A phenylalanine in a loop near the end of the target chain sat among helix-borne isoleucines, forming a hydrophobic patch at one end of a long binding site. The target was a helix-turn-helix conjugative transposon-like domain-containing protein from the Terrabacteria group, and the binder was a 79-residue minibinder.

Target sequence: MPKELTPTFTVISKACDGDETAISKILEFYDPYINQCCMRPFYDDNNNLRLAVDLEMKGFIKEAIIRKILNFDIKRF

Starting binder: MESKAENLIVLAFVDLIQELFSEFVKPLLKMLKKLKKKLEKKGDKKVDQIDKLIKKAIKENERFVNEAREVAKRLFKNQ

The two are predicted to dock like this:
Amino acid sequence: MPKELTPTFTVISKACDGDETAISKILEFYDPYINQCCMRPFYDDNNNLRLAVDLEMKGFIKEAIIRKILNFDIKRF
Amino acid sequence: MESKAENLIVLAFVDLIQELFSEFVKPLLKMLKKLKKKLEKKGDKKVDQIDKLIKKAIKENERFVNEAREVAKRLFKNQ
């Protein structure tokens, strides 16, 4: 099933300049991968082992991504 | 329509994000592998559930890496 593989150059460029809408689009694009990285094991009410998103870790990961975006120097290219 | 310079910028960005996600997945895998060892010592049958979670996490990370490589192929139609 085809899907977009990257944010567009325009979205990346605007996000690197601090555009909050563009930053949000990048975070939305990567949301499934962000969720994957902040999964934690827990036991549910039936004592079954499950993974769930750790929201504190998700916030940390989002902040790290935003910092990388804002420090990405497109003028180097 | 994007230029070659714009394509290089997009690829560099994707490489940056891929590297960052690789760093985020490592603690998850360490935690799951540590839990697996504890369950194995106890003979706990839940080790099978944790092993499935480890395999799922590895497969999803490999899918992300493969998608990043596919970006390079689509942006640069070189052989």
């Amino acid at each position: 099933m085809p899907k977009e593989l990257t944010p567009t150059f325009t979205v990346i460029s605007k996000a690197c300049d601090g555009d909050e809408t563009a930053i949000s689009k990048i975070l939305e694009f990567y949301d499934p991968y962000i969720n994957q990285c902040c999964m934690r094991p827990f036991y549910d009410d039936n004592n079954n082992l499950r993974l769930a998103v750790d929201l504190e870790m998700k916030g940390f990961i989002k902040e790290a991504i935003i910092r990388k975006i804002l420090n990405f120097d497109i003028k180097r290219f | 329509m994007e230029s070659k310079a714009e394509n290089l910028i997009v690829l560099a960005f994707v490489d940056l994000i891929q590297e960052l996600f690789s760093e985020f997945v490592k603690p998850l895998l360490k935690m799951l592998k540590k839990l697996k060892k504890k369950l194995e010592k106890k003979g706990d049958k839940k080790v099978d559930q944790i092993d499935k979670l480890i395999k799922k996490a590895i497969k999803e990370n490999e899918r992300f890496v493969n998608e990043a490589r596919e970006v390079a192929k689509r942006l640069f139609k070189n052989q």

All structures and outcomes here were computed, with each verdict resting on the score of a predicted interface and none on an experiment.

That phenylalanine, target F72, met the binder's first helix, which continued past target Y30 and C37 to P41. The second helix returned from the target's strands, around Y43 and L49, past Y33 to L5. Each round applied replacements to the running best, initially the starting binder.

Round 1 tried V10→A + L20→F + L35→F in the first helix. V10 had touched target T6, F9 and I12, L20 had met I65 and K68, and L35 had met P41 and L49. Predicted binding was weaker. Binder F20 added target I61 and A64, and F35 kept the same partners, but A10 only grazed I12. Lost packing at position 10 may have outweighed the additions, though no replacement was isolated.

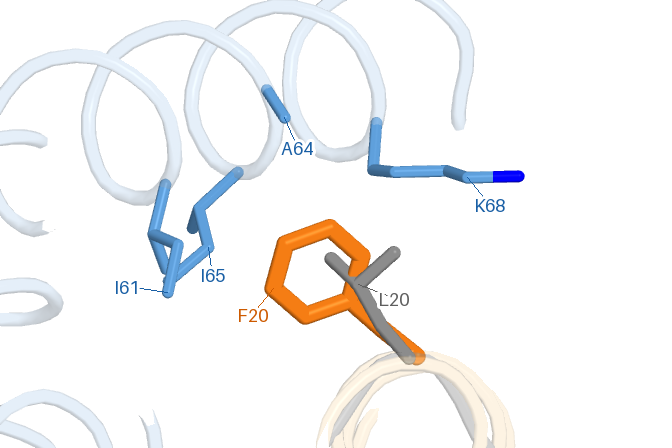
L20→F beside target I61, A64, I65 and K68, with the old side chain gray, the new one orange and target residues blue. Throughout, dashed lines are the polar contacts of just the one model drawn; the text goes by what most predictions agree on, which may be fewer bonds.

Round 2 combined E6→K + L16→M + E60→F. In the first helix, E6 had rested on target F9 and L16 on K68 and F72, while E60, in the second, had met Q36. The design was superior by the score and became the running best. K6 and M16 kept those partners, and binder F60 reached target M39 as well as Q36. An aromatic ring against methionine plausibly helped, but so might the altered charge or the flexibility of M16.

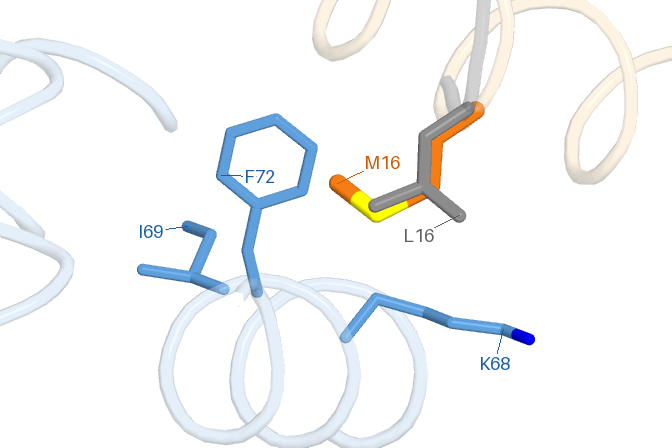
L16→M beside target K68, I69 and F72.

Round 3 tested F13→L, where the first-helix ring had nestled among target I12, I26, I69 and F72. Predicted binding was about the same, and F13 stayed. Leucine held only target I12 and F72, suggesting that partial hydrophobic filling of this pocket sufficed.

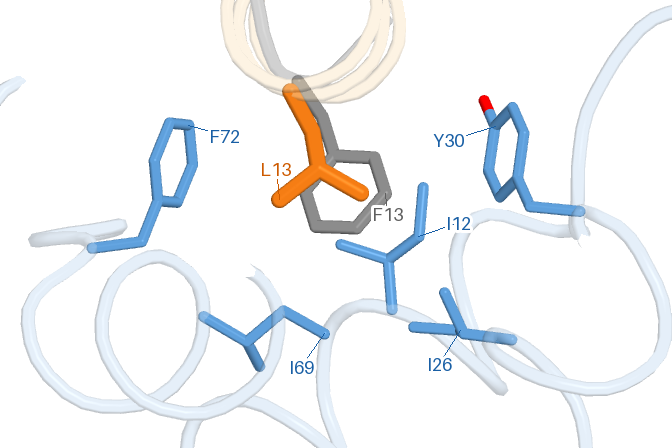
F13→L among target I12, I26, Y30, I69 and F72.

Round 4 made K46→R early in the second helix, where lysine had lain against target Y43 and N47. Predicted binding grew stronger, and R46 joined the running best. Arginine kept the Y43 contact and hydrogen-bonded to the target's N47 backbone, as lysine had in the starting model. Its broad guanidinium group may have combined the two interactions more readily.

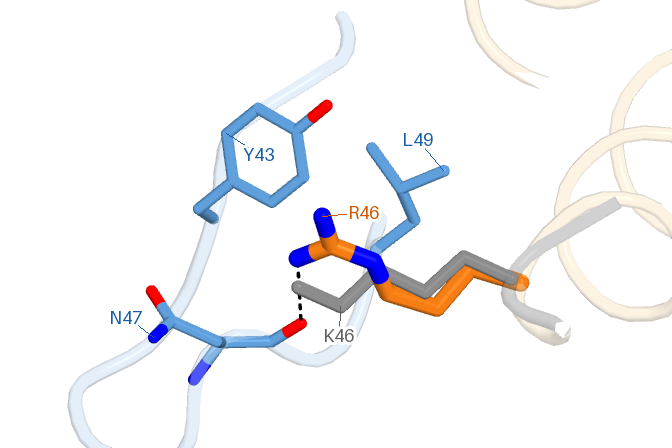
K46→R near target Y43, N47 and L49.

Round 5 repeated F13→L with R46 present, the ring having still touched target I12, I26, I69 and F72. The score hardly distinguished the designs, so F13 remained. Leucine again gave up target I26 and I69, and gains elsewhere, including a hydrogen bond from binder R63 to target Q36, may have compensated.

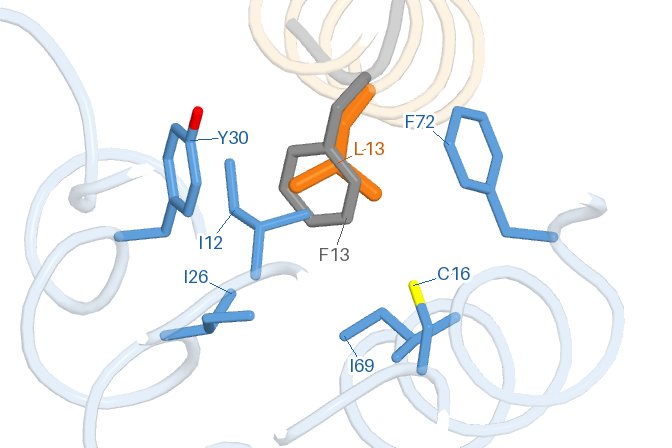
F13→L among target I12, C16, I26, Y30, I69 and F72.

Round 6 brought V10→R + F13→L + L53→F. V10 had contacted target T6, F9 and I12, F13 had filled its pocket, and second-helix L53 had lain along target L49, R50 and L51. This set was inferior by the score. R10 hydrogen-bonded to target T6 and the P7 backbone, but L13 touched only P7 and I12, and F53 lost L49. Since leucine alone had kept target F72, the neighbouring replacements may have interfered with each other.

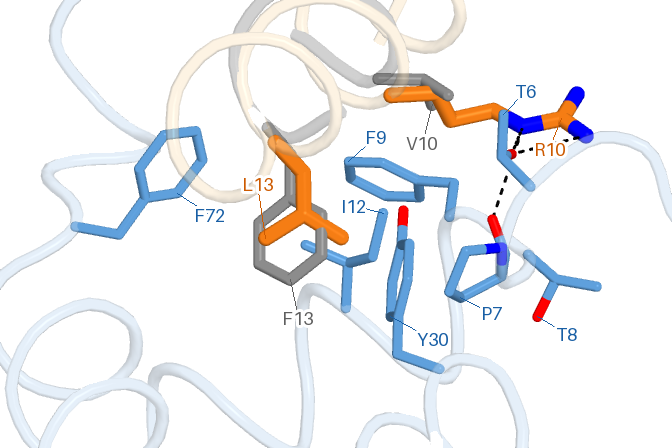
V10→R + F13→L near target T6, P7, F9, I12 and F72.

Round 7 introduced V14→I at a first-helix contact with target T6. Predicted binding weakened. Isoleucine still met T6, while distant contacts shifted in both directions. The contacts offered no clear explanation.

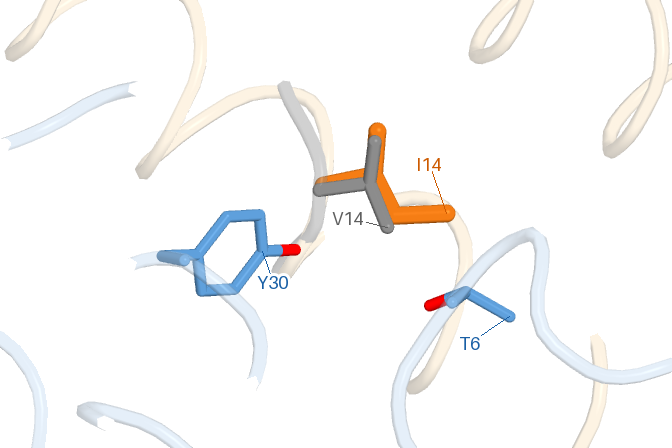
V14→I beside target T6 and Y30.

Round 8 isolated V10→R, replacing the valine that lay against target T6, F9 and I12. Predicted binding was essentially unchanged, and valine stayed. Arginine kept target F9 and I12 and hydrogen-bonded to T6 and the P7 backbone. The new bonds perhaps only repaid the cost of ordering and desolvating a long, charged side chain.

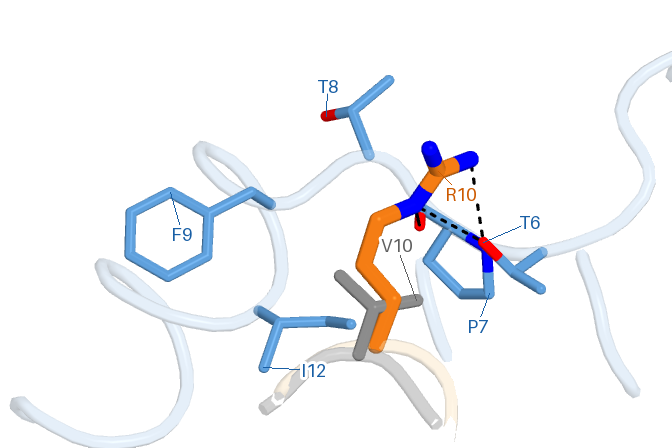
V10→R near target T6, P7, T8, F9 and I12.

Round 9 tried I9→V + V10→R + L53→F. First-helix I9 had touched target F9, I74 and F77, V10 had met T6, F9 and I12, and L53 had spanned L49 to L51. By the score, the result was inferior. V9 added target F72, R10 made its hydrogen bonds but lost I12, and F53 kept its partners. Binder Q49 lost its hydrogen bond to target N48, as in round 6, hinting that a ring at position 53 disturbed the strand contacts.

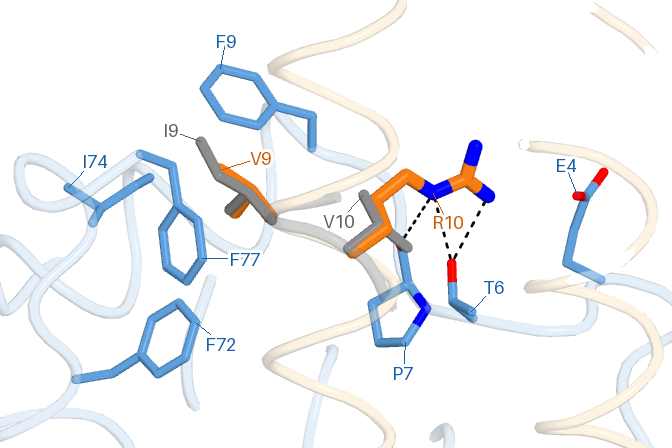
I9→V + V10→R near target T6, P7, F9, F72, I74 and F77.

Round 10 made I9→V + F13→G + F60→M. I9 had met target F9, I74 and F77, F13 had occupied the pocket by F72, and binder F60 had covered Q36 and M39. Predicted binding was far weaker. The binder could not be placed reliably, so no new contacts could be read. Glycine was the likeliest cause, since it would empty the pocket and destabilize the helix, but it was not tested alone.

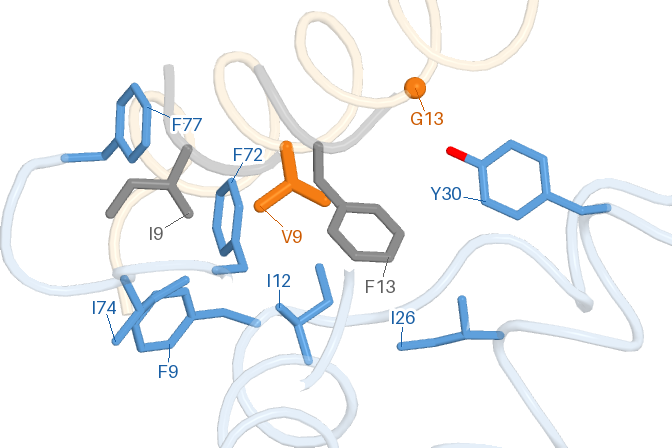
I9→V + F13→G with target F9, I12, I26, F72, I74 and F77.

Round 11 took I9→V by itself, at the contact with target F9, I74 and F77. The design scored about level with the running best and was not adopted. Valine preserved all those partners, so the collapse in round 10 probably required the other replacements.

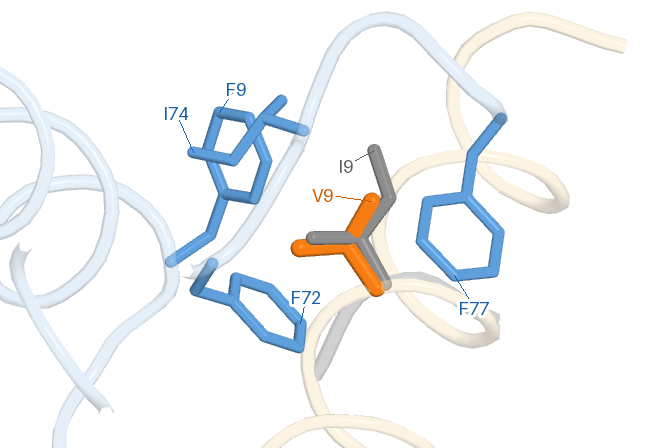
I9→V beside target F9, F72, I74 and F77.

Round 12 applied L35→W + Q49→T + I50→Y opposite the target's strands. L35 and I50 had leaned on target L49, while binder Q49 had hydrogen-bonded to N48 and the L49 backbone. The design was far inferior by the score. W35 found no stable partner, T49 touched target L49 without either hydrogen bond, and Y50 moved to P41. Threonine was probably too short for those bonds, and the large rings may have fitted poorly.

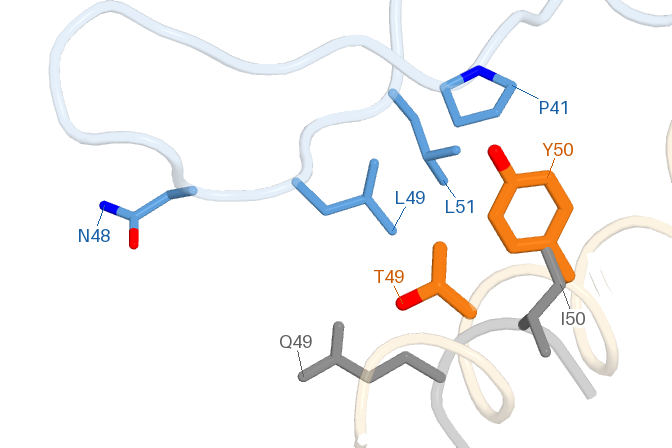
Q49→T + I50→Y near target P41, N48, L49 and L51.

Round 13 tested I17→V, where the first helix had rested on target Y30. Predicted binding held roughly steady, and I17 was retained. Valine still reached the tyrosine, so the extra carbon appeared dispensable.

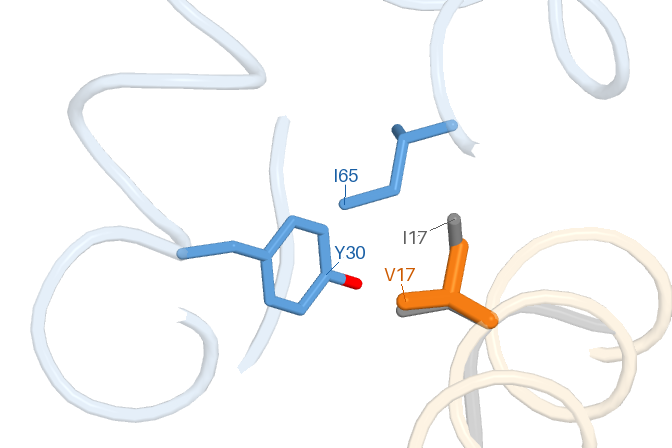
I17→V beside target Y30 and I65.

Round 14 combined F13→I + F21→L + V71→L. F13 had filled its pocket, first-helix F21 had met target Y30, Y33, I34 and C37, and second-helix V71 had touched L5 and T6. Predicted binding came out weaker. I13 kept only target I12 and F72, L21 lost both tyrosines, and L71 lost L5. Because leucine at position 13 had shed the same contacts harmlessly, lost aromatic packing at 21 was a plausible, unproven cause.

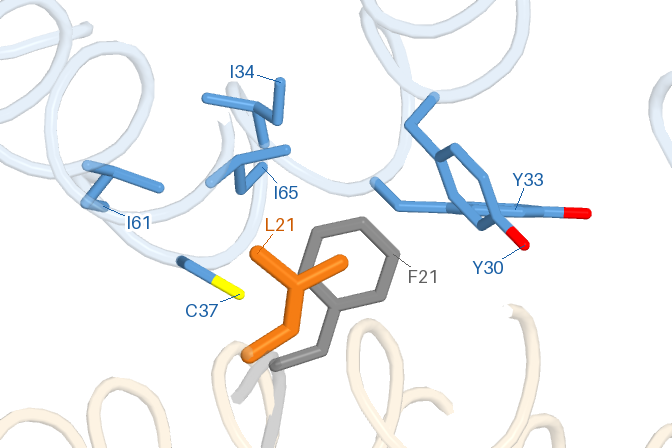
F21→L among target Y30, Y33, I34, C37, I61 and I65.

Round 15 placed F13→A + L20→I + L32→E along the first helix. F13 had sat in the pocket, L20 against target I65 and K68, and L32 against P41. Much weaker predicted binding followed. A13 touched only target I12 and F72, I20 added A64, and E32 stayed on P41. An underfilled pocket and a carboxylate against nonpolar proline could each have contributed.

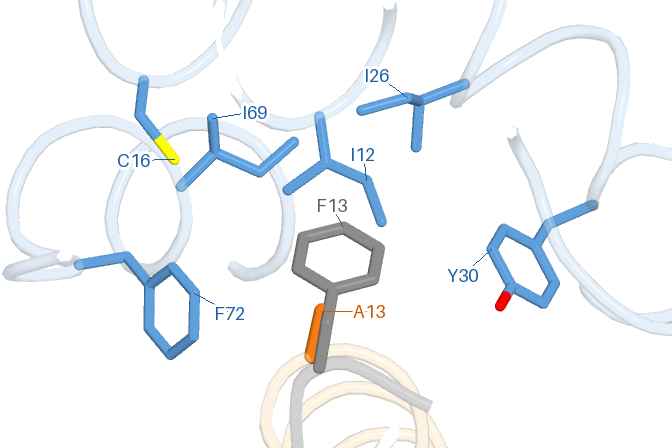
F13→A among target I12, C16, I26, Y30, I69 and F72.

Round 16 tried L28→V + L53→F + F64→Y. First-helix L28 had touched target M39 and R40, while in the second helix L53 had spanned L49 to L51 and F64 had met Y33 and C37. The variant proved inferior by the score. V28 shifted to target C37, F53 kept only L51, and Y64 traded C37 for Y30. Binder Q49 again lost its bond to target N48, consistent with a looser hold on the strands.

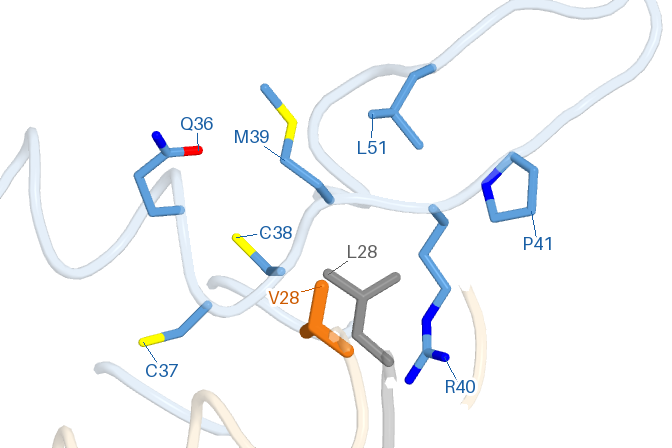
L28→V near target C37, M39, R40, P41 and L51.

Round 17 made R46→Y, replacing the arginine that lay on target Y43 and bonded to the N47 backbone. Predicted binding was weaker, so R46 stayed. Tyrosine kept both interactions, added target N48 and L49, and hydrogen-bonded to N48. However, binder Q49 lost its own bond to N48, and L35 lost target L49, suggesting that the ring gained contacts at its neighbours' expense.

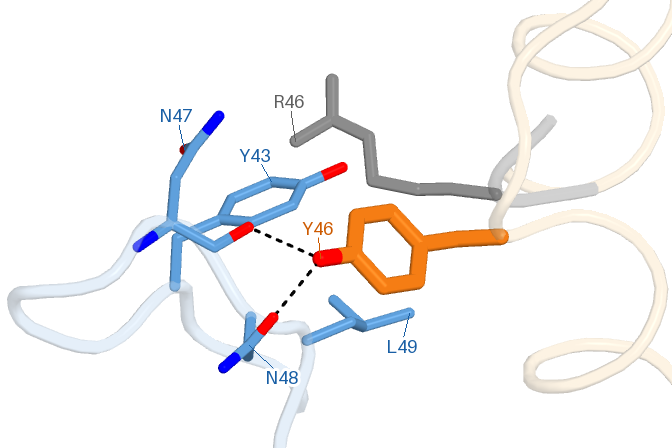
R46→Y beside target Y43, N47, N48 and L49.

The overall best was the round 4 design, carrying E6→K + L16→M + K46→R + E60→F. Its predicted binding was far stronger than that of the start, and its interface was modelled with confidence.

Final binder: MESKAKNLIVLAFVDMIQELFSEFVKPLLKMLKKLKKKLEKKGDKRVDQIDKLIKKAIKFNERFVNEAREVAKRLFKNQ

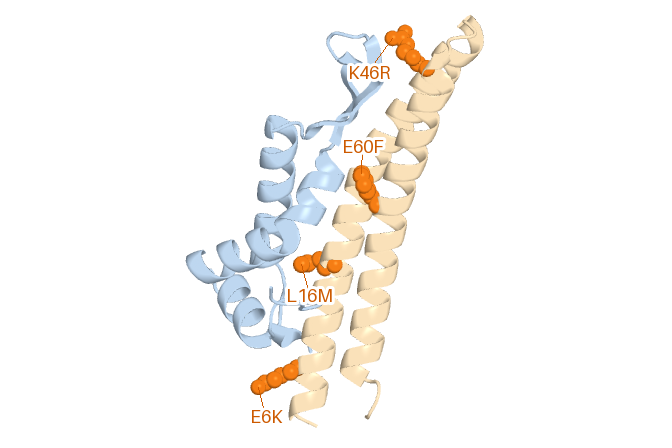
The whole final complex, with the target pale blue, the binder pale orange and side chains differing from the start as orange spheres.

The predictions favored a continuous hydrophobic face on the binder's first helix: a sizeable nonpolar residue at 13 beside target F72, an aromatic at 21 against target Y30 and Y33, and leucines at 28, 32 and 35 along the strands. On the second helix they favored arginine at 46, the only improvement isolated, with hydrogen-bonding glutamine at 49 and aliphatic residues at 50 and 53. Binder K6, M16 and F60 were favored as a group, and most of the other preferences also rested on combined replacements.

Taken singly, valine at 9 or 17, arginine at 10 and leucine at 13 were tolerated without gain. The predictions argued against isoleucine at 14 and tyrosine at 46, and against combinations that put a tiny residue at 13, an acid at 32, or aromatic rings at 35, 50 or 53.